User: The target is a bacterial shikimate kinase: MKKTIIISPGCGKTTLSKKYKKLIDIDSLLTKNEKIFLKKHFINGNFEKHLEKEYNILKNKIKNLNDELILLTNHPIQAEKYQLKIIGNYKLSRDNLEKILNDRKKGNDFFHNDITLITWYLNKDSIIFNSFSDLDKIIQKYI
The starting binder is a nanobody: DVQLQASGGGSVQAGGSLRLSCVASQNISSFFTMGWYRQVPGSQRERVALIAEDIKLYAGSVEGRFTISRDNAKNSIYLQMNNLKPEDSAVYYCRATSRRNYWGQGTQVTVSS

Co-folded model of the target and the binder:
């Protein structure tokens, strides 16, 4: 059974996956065209349909991963859909997330901010961290 | 193009209630999210409430007092504002997001002591 650590978006999953070879960011498995396709279904206001389309794209890619890798996922619903063993579940505090999202408003990033907030909300029963350096220390326990 | 018409603002004493309405010119089921923002002069707009499918999110300062709702048949969202405080005084804007962000005209809410 493949393992996952859940880390809500906006928190540096890409940076962690570049720093630690055992970690793979689930979003890195999507091609540029696949990301565009999935965003279109989000824009049509159907989050559950978005998750089903994502599953159809990623299920075989995830199945073919080396079992020694730890997949970084965005929320518990992803872990459930891919039958991953959850070994950790973390999200940034709401106040620090809002600071990051306010910095993004300059680029008309309301769509991405909305996705981030919704995904953060969906990640219940998580351990709160307050900084990227805290997250990095936490993640070192799994390497 | 999408137009959003916000209404229902006004003046009320502290502890009172108001209901804001936002009517879209198109079918709101096609939007990813809709929501309410507010702004006082000299400050940035802040998110008050967000609705996406069955998910409703509120700013901490209004949670328990404000309720966002959606009526697809009327192409409308609403903000029920209860137990209003002077710090709730602002221009309130509705927003809808799909491929683009769409903003309504503001409606003024003034809460007096």
Where do they meet?

Model: Mostly on the target's helices. A hydrophobic stretch of the target runs from F110 to L122 with the acidic D114 in its midst, flanked by a patch around F42 and by R94 and E98. The nanobody uses all three CDR loops and some framework residues. Numbering is sequential along each chain, with no antibody scheme. Every structure and binding outcome here is computed, and none is measured.

User: Does the T33Y, I55F mutant gain or lose affinity relative to the starting binder?

Model: It gains predicted affinity and becomes the parent sequence, the best design so far. In CDR1, Y33 keeps threonine's hydrogen bond to target D114 and adds packing on I118. In CDR2, F55 also reaches target I118 while still covering Y121 and L122. The larger rings plausibly bury more hydrophobic surface, though their contributions cannot be separated.

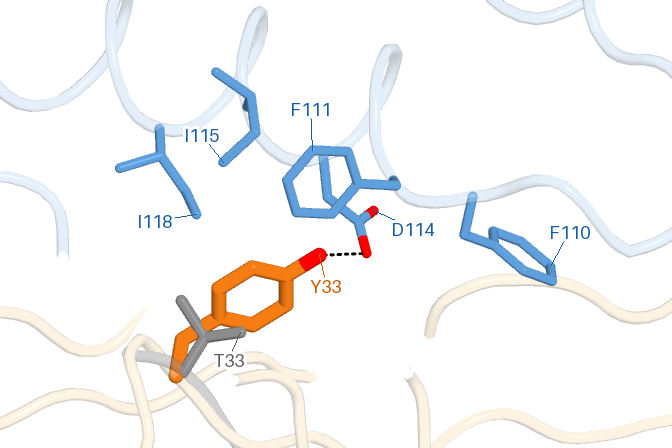
T33Y near target D114 and I118, with the old binder laid onto the new pose, the old side chain gray, the new one orange and target residues blue. Throughout, dashed lines are the polar contacts of just the one model drawn; the description keeps to bonds found in a majority of the models.

User: How does F32Y with Y33R compare with the parent sequence?

Model: It falls far short in the prediction, with no reliable placement on the target. In the parent sequence, binder F32 lies against target F42, F47 and I115. Adding a hydroxyl there and replacing the neighboring ring with a charge may both disturb hydrophobic packing.

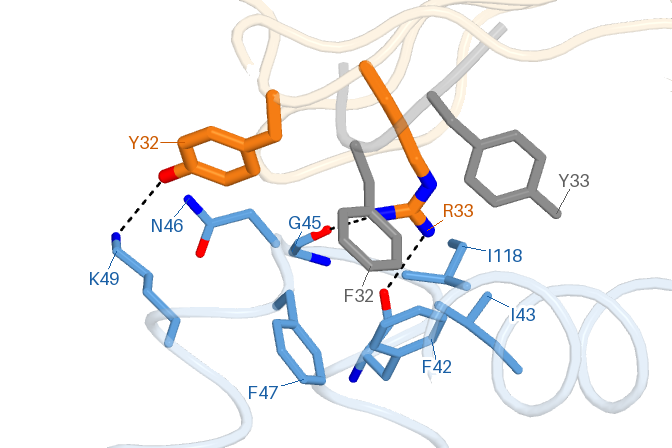
F32Y and Y33R with target F42, F47 and I118.

User: Does L50V with R99L weaken binding?

Model: Yes, predicted binding drops sharply, and no convincing complex forms. Binder L50, in CDR2, rests on target D114 and I118, whereas R99, in CDR3, only grazes target I43. That makes the shorter valine the likelier cause, without proving it.

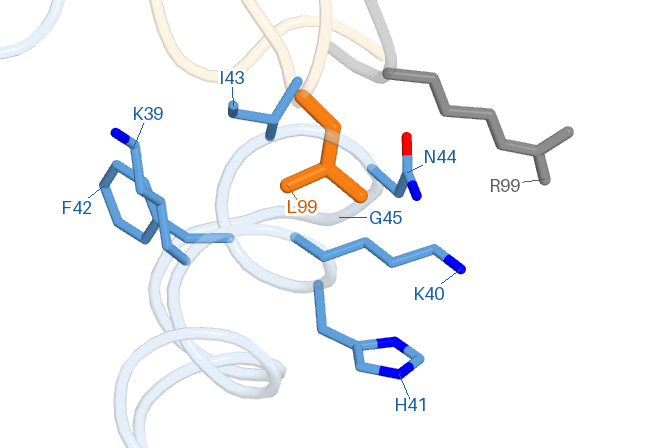
R99L near target I43, with the mutant laid onto the earlier pose.

User: Were the binder to carry F32V and L50I, how would it fare?

Model: Likely far worse than the parent sequence. V32 makes no lasting target contact, apparently too short for the aromatic patch, and I50 retains target D114 but loses I118. The binder shifts, and its R47 loses a salt bridge to target E98.

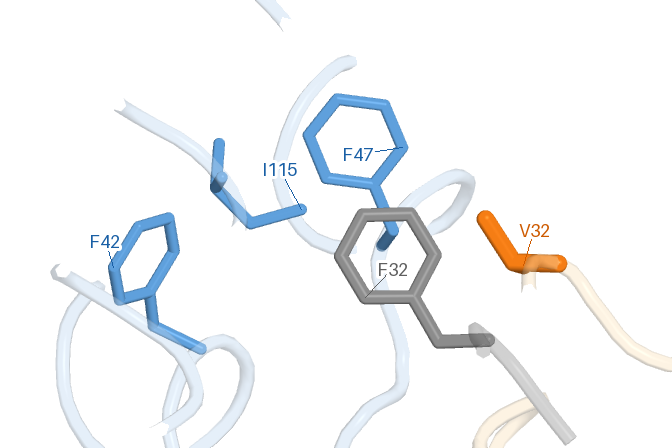
F32V with target F42, F47 and I115.

User: Can the L57P mutant out-bind the parent sequence?

Model: No, it is predicted to fall short. CDR2's leucine packs on target L117 and Y121, but proline only brushes R94 and L117, in a different pose. Its short reach and constrained backbone may both matter.

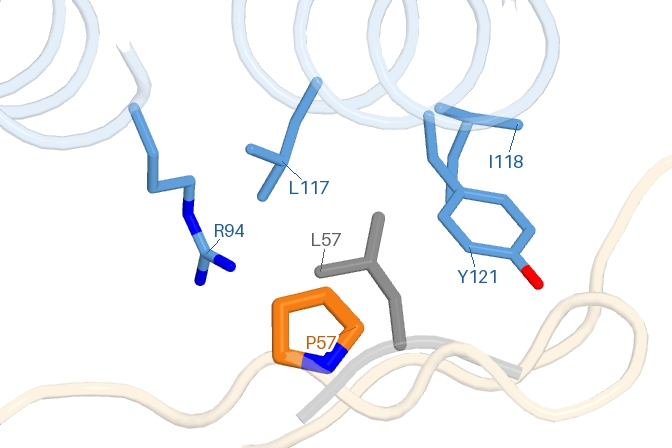
L57P with target R94, L117 and Y121.

User: Is the F32L, K56R, L57I, T97P mutant a stronger binder?

Model: Yes, it is predicted to be stronger, and all four substitutions enter the parent sequence. L32 keeps target F42 and F47, trading I115 for N46. I57 adds target I118 to L117 and Y121. R56 skims target Y121 as lysine did, and CDR3's P97 sits on target F111 as threonine did. Closer hydrophobic fit may outweigh a lost salt bridge between binder R95 and target D114, but no substitution can be singled out.

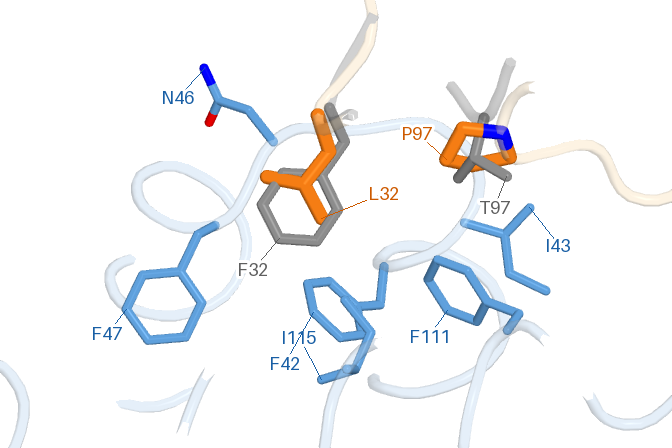
F32L and T97P with target F42, N46, F47 and F111.

User: Does the L50Y, F55Q, I57F, R99V mutant gain or lose affinity?

Model: It loses heavily in the prediction and has no dependable pose. Binder positions 50, 55 and 57 all pack on target I118 in the parent sequence. Two bulky rings could crowd that cluster, while glutamine makes it more polar. R99's contact with target I43 is also at stake.

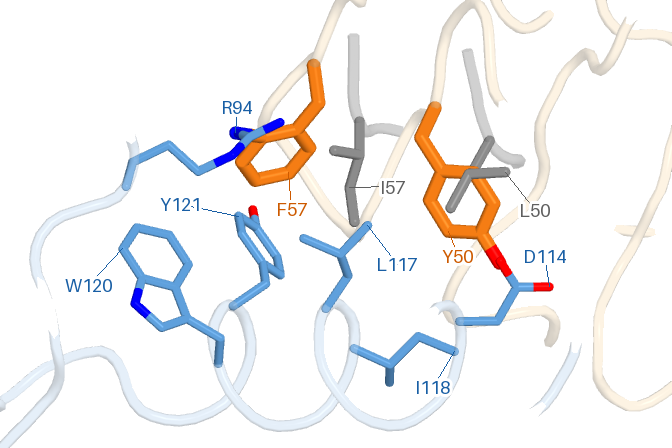
I57F and L50Y with target D114, L117, I118 and Y121.

User: How does L50I, R56M, I57T, N101D compare with the parent sequence?

Model: Its predicted binding is far weaker. I50 retains leucine's contacts, M56 makes a backbone hydrogen bond to target R94, and CDR3's D101 grazes target N44. The smaller, polar T57, however, gives up target I118 and Y121, which may be the main cost. The pose shifts, separating binder R47 from target E98 and binder P97 from target F111.

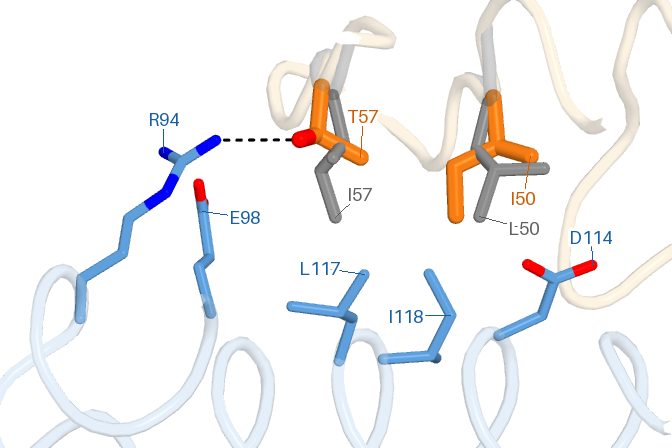
I57T and L50I with target R94, L117 and I118, the old binder laid onto the new pose.

User: Does Y33F weaken binding?

Model: Yes, greatly, according to the prediction. The ring still packs on target D114, I115 and I118, but loses F111 and the hydrogen bond to D114. Only a hydroxyl is removed, suggesting that the aspartate needs a polar partner when a ring covers it.

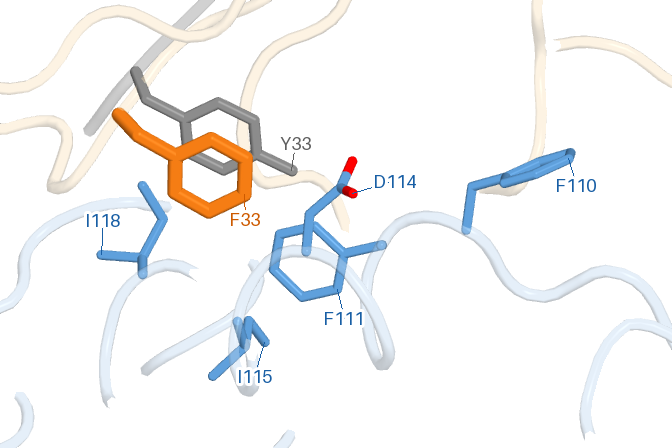
Y33F with target F111, D114, I115 and I118.

User: With L50D and A59S, how would the binder fare?

Model: Likely far worse, as no credible pose emerges. Binder A59, in CDR2, hardly reaches target R94. The more probable problem is D50, which would put a negative charge beside target D114 and remove a hydrophobic partner for I118.

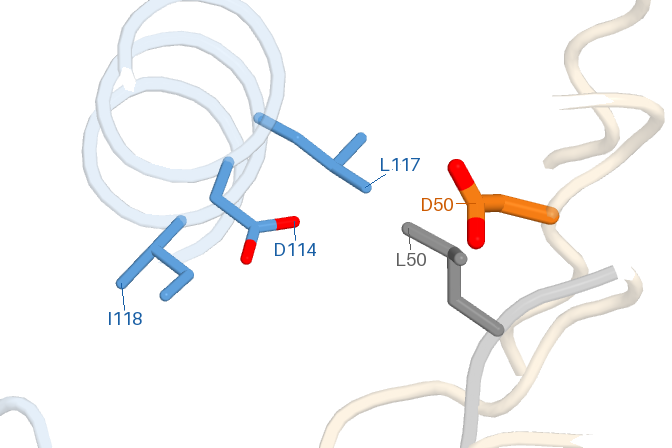
L50D with target D114, L117 and I118.

User: Can the L50I, P97K mutant out-bind the parent sequence?

Model: No, they roughly tie in the prediction, so the parent sequence stays. I50 holds target I118 but loses D114. K97 keeps target F111 and hydrogen-bonds to the backbone of I43. Binder R95 regains its salt bridge to target D114, while binder L32 loses target F42 and N46. These changes may offset each other.

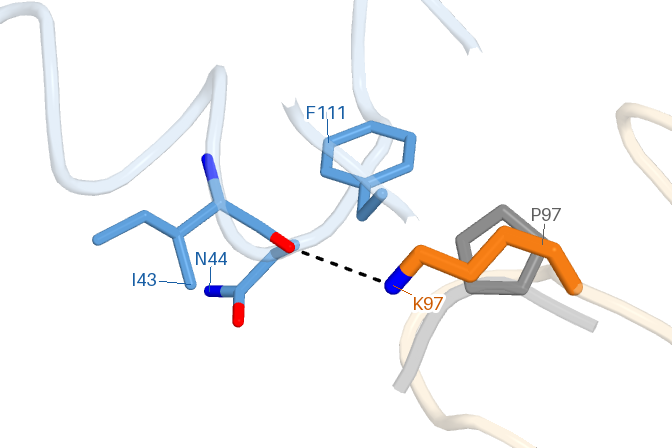
P97K with target I43, N44 and F111.

User: Is the I57V mutant a stronger binder?

Model: No, it is predicted to be much weaker. One carbon shorter, valine keeps target Y121 but loses L117 and I118. The binder's salt bridge to target E98 and backbone hydrogen bond to target R94 also disappear, suggesting that the longer side chain helps seat this whole edge.

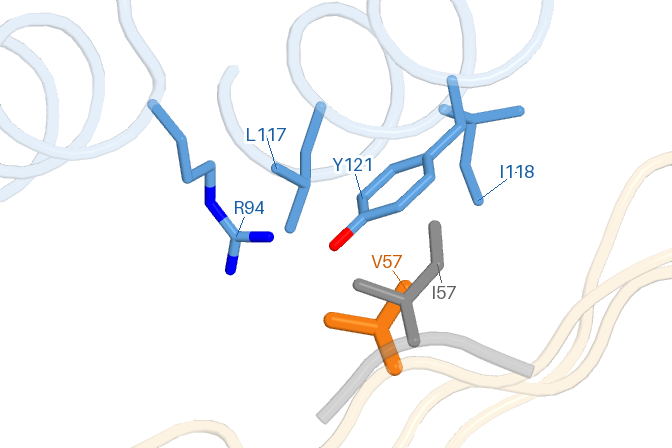
I57V with target L117, I118 and Y121.

User: Does the L32I, D54E, F55I, P97I mutant gain or lose affinity?

Model: It loses predicted affinity. I32 leaves target F42, N46 and F47 and merely brushes I115, while I55 loses target I118. I97 keeps target F111, and CDR2's position 54 has no stable contact either way. The reduced packing at 32 and 55 is a plausible explanation.

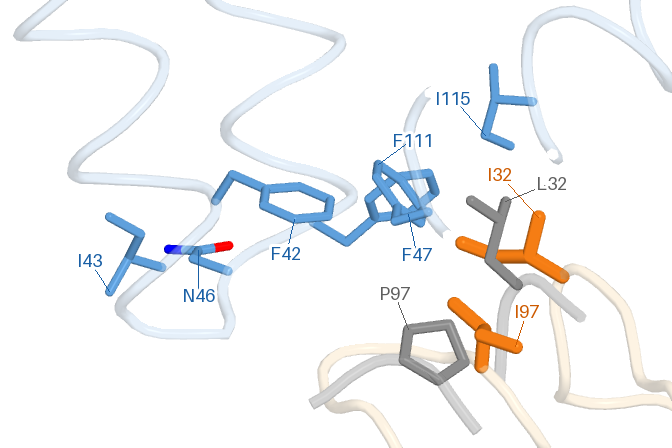
L32I and P97I with target F42, F47, F111 and I115.

User: How does Y58V compare with the parent sequence?

Model: It outperforms it in the prediction and is carried forward. This CDR2 position hydrogen-bonds to target R94 through its backbone with either side chain. Binder L32 gains target F111 and binder R45 gains target N108, but the local contacts do not explain the improvement.

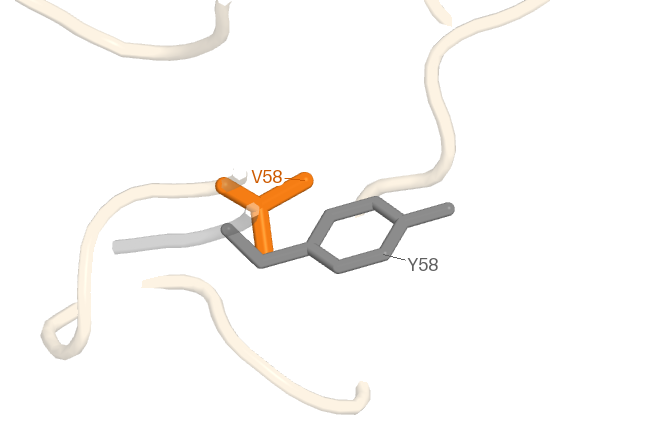
Y58V, with no target residue close enough to be drawn.

User: Does L32V, L50Y, I57W, R99D weaken binding?

Model: Yes, severely in the prediction, leaving no trustworthy pose. Valine may be too short for target F42 and F47, while two large rings may crowd target I118. D99 also reverses the charge of a residue lying against target K40. The individual effects are unresolved.

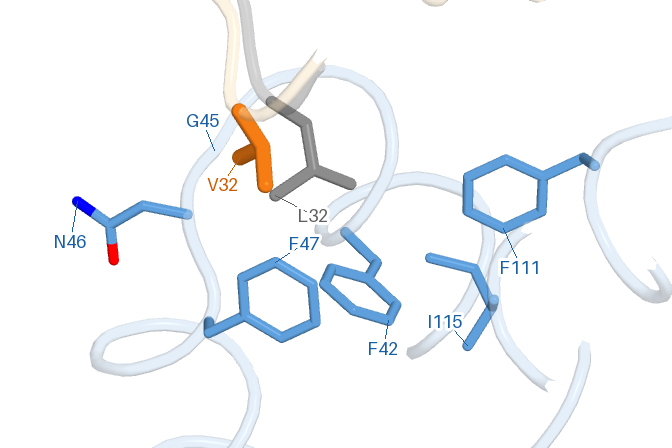
L32V near target F42, F47 and F111, with the mutant laid onto the earlier pose.

User: Were the binder to carry L50P, how would it fare?

Model: Likely far worse, with no settled pose. Proline probably cannot reproduce leucine's packing on target D114 and I118, and it may distort the binder's backbone.

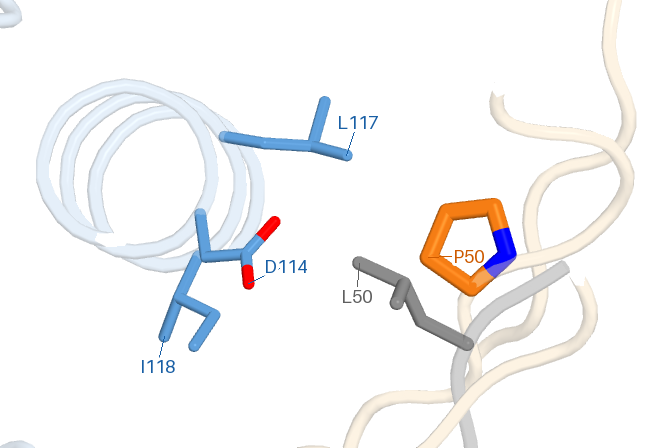
L50P with target D114, L117 and I118.

User: Can the Y33S mutant out-bind the parent sequence?

Model: No, it is predicted to fall far short and finds no reliable pose. Serine has a hydroxyl but lacks the ring that packs on target F111, D114 and I118. Together with Y33F, this suggests that tyrosine supplies both packing and a hydrogen bond.

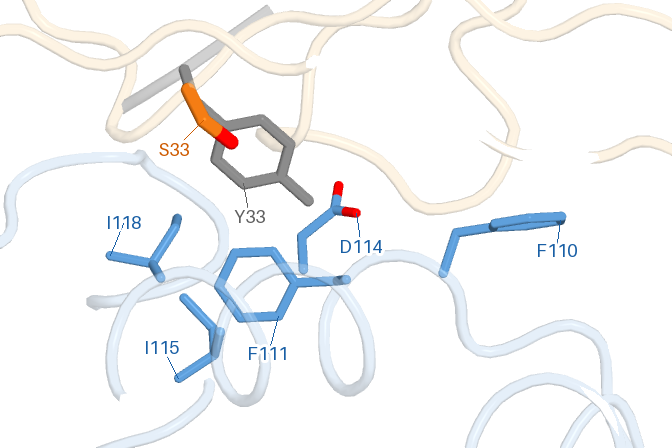
Y33S with target F111, D114 and I118.

User: Is the L50R mutant a stronger binder?

Model: No, it is predicted to be far weaker, without a convincing complex. Arginine could in principle pair with target D114, but it is probably too long and polar for the space leucine fills beside target I118.

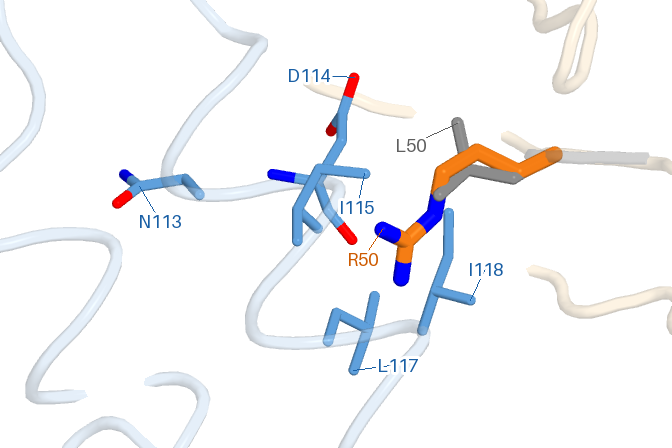
L50R near target D114 and I118, with the mutant laid onto the earlier pose.

User: Which design is best overall?

Model: The one carrying F32L, T33Y, I55F, K56R, L57I, Y58V and T97P. It has a confidently modelled interface and is predicted to bind far better than the start.
Its sequence is: DVQLQASGGGSVQAGGSLRLSCVASQNISSFLYMGWYRQVPGSQRERVALIAEDFRIVAGSVEGRFTISRDNAKNSIYLQMNNLKPEDSAVYYCRAPSRRNYWGQGTQVTVSS

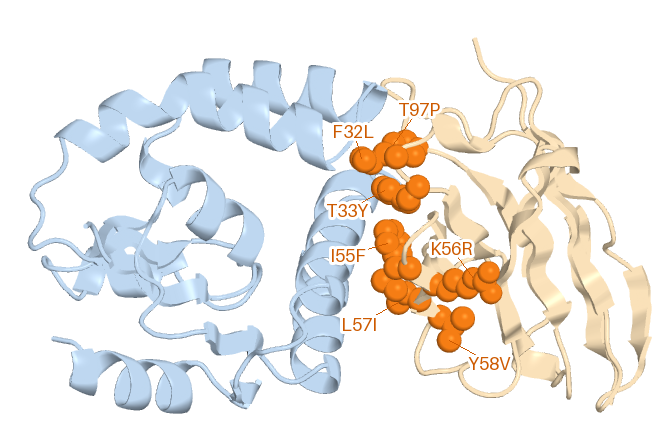
The final complex, with the target pale blue, the binder pale orange and side chains that differ from the start as orange spheres.

User: What does this target want from a binder?

Model: The predictions favor closely fitted hydrophobic packing around target I118, with polar partners for target D114. Binder Y33 provides both. L50, F55 and I57 complete the cluster, with the last two reaching target Y121. Binder L32 covers target F42 and F47, and P97 covers F111. Valine is favored over tyrosine at binder position 58, for unclear reasons.

The framework contributes too: binder Y37, R45, R47 and W103 surround target F110, and R47 forms salt bridges with target E98 and D114. These positions are never varied, so their importance is inferred from contacts.

The predictions disfavor losing either the ring or the hydroxyl of binder Y33, shortening position 57, and placing proline or a charge at 50, where only a mutant with isoleucine manages a tie. Valine or isoleucine at 32 and aromatic rings at 50 or 57 also look unfavorable, though they appear only alongside other substitutions.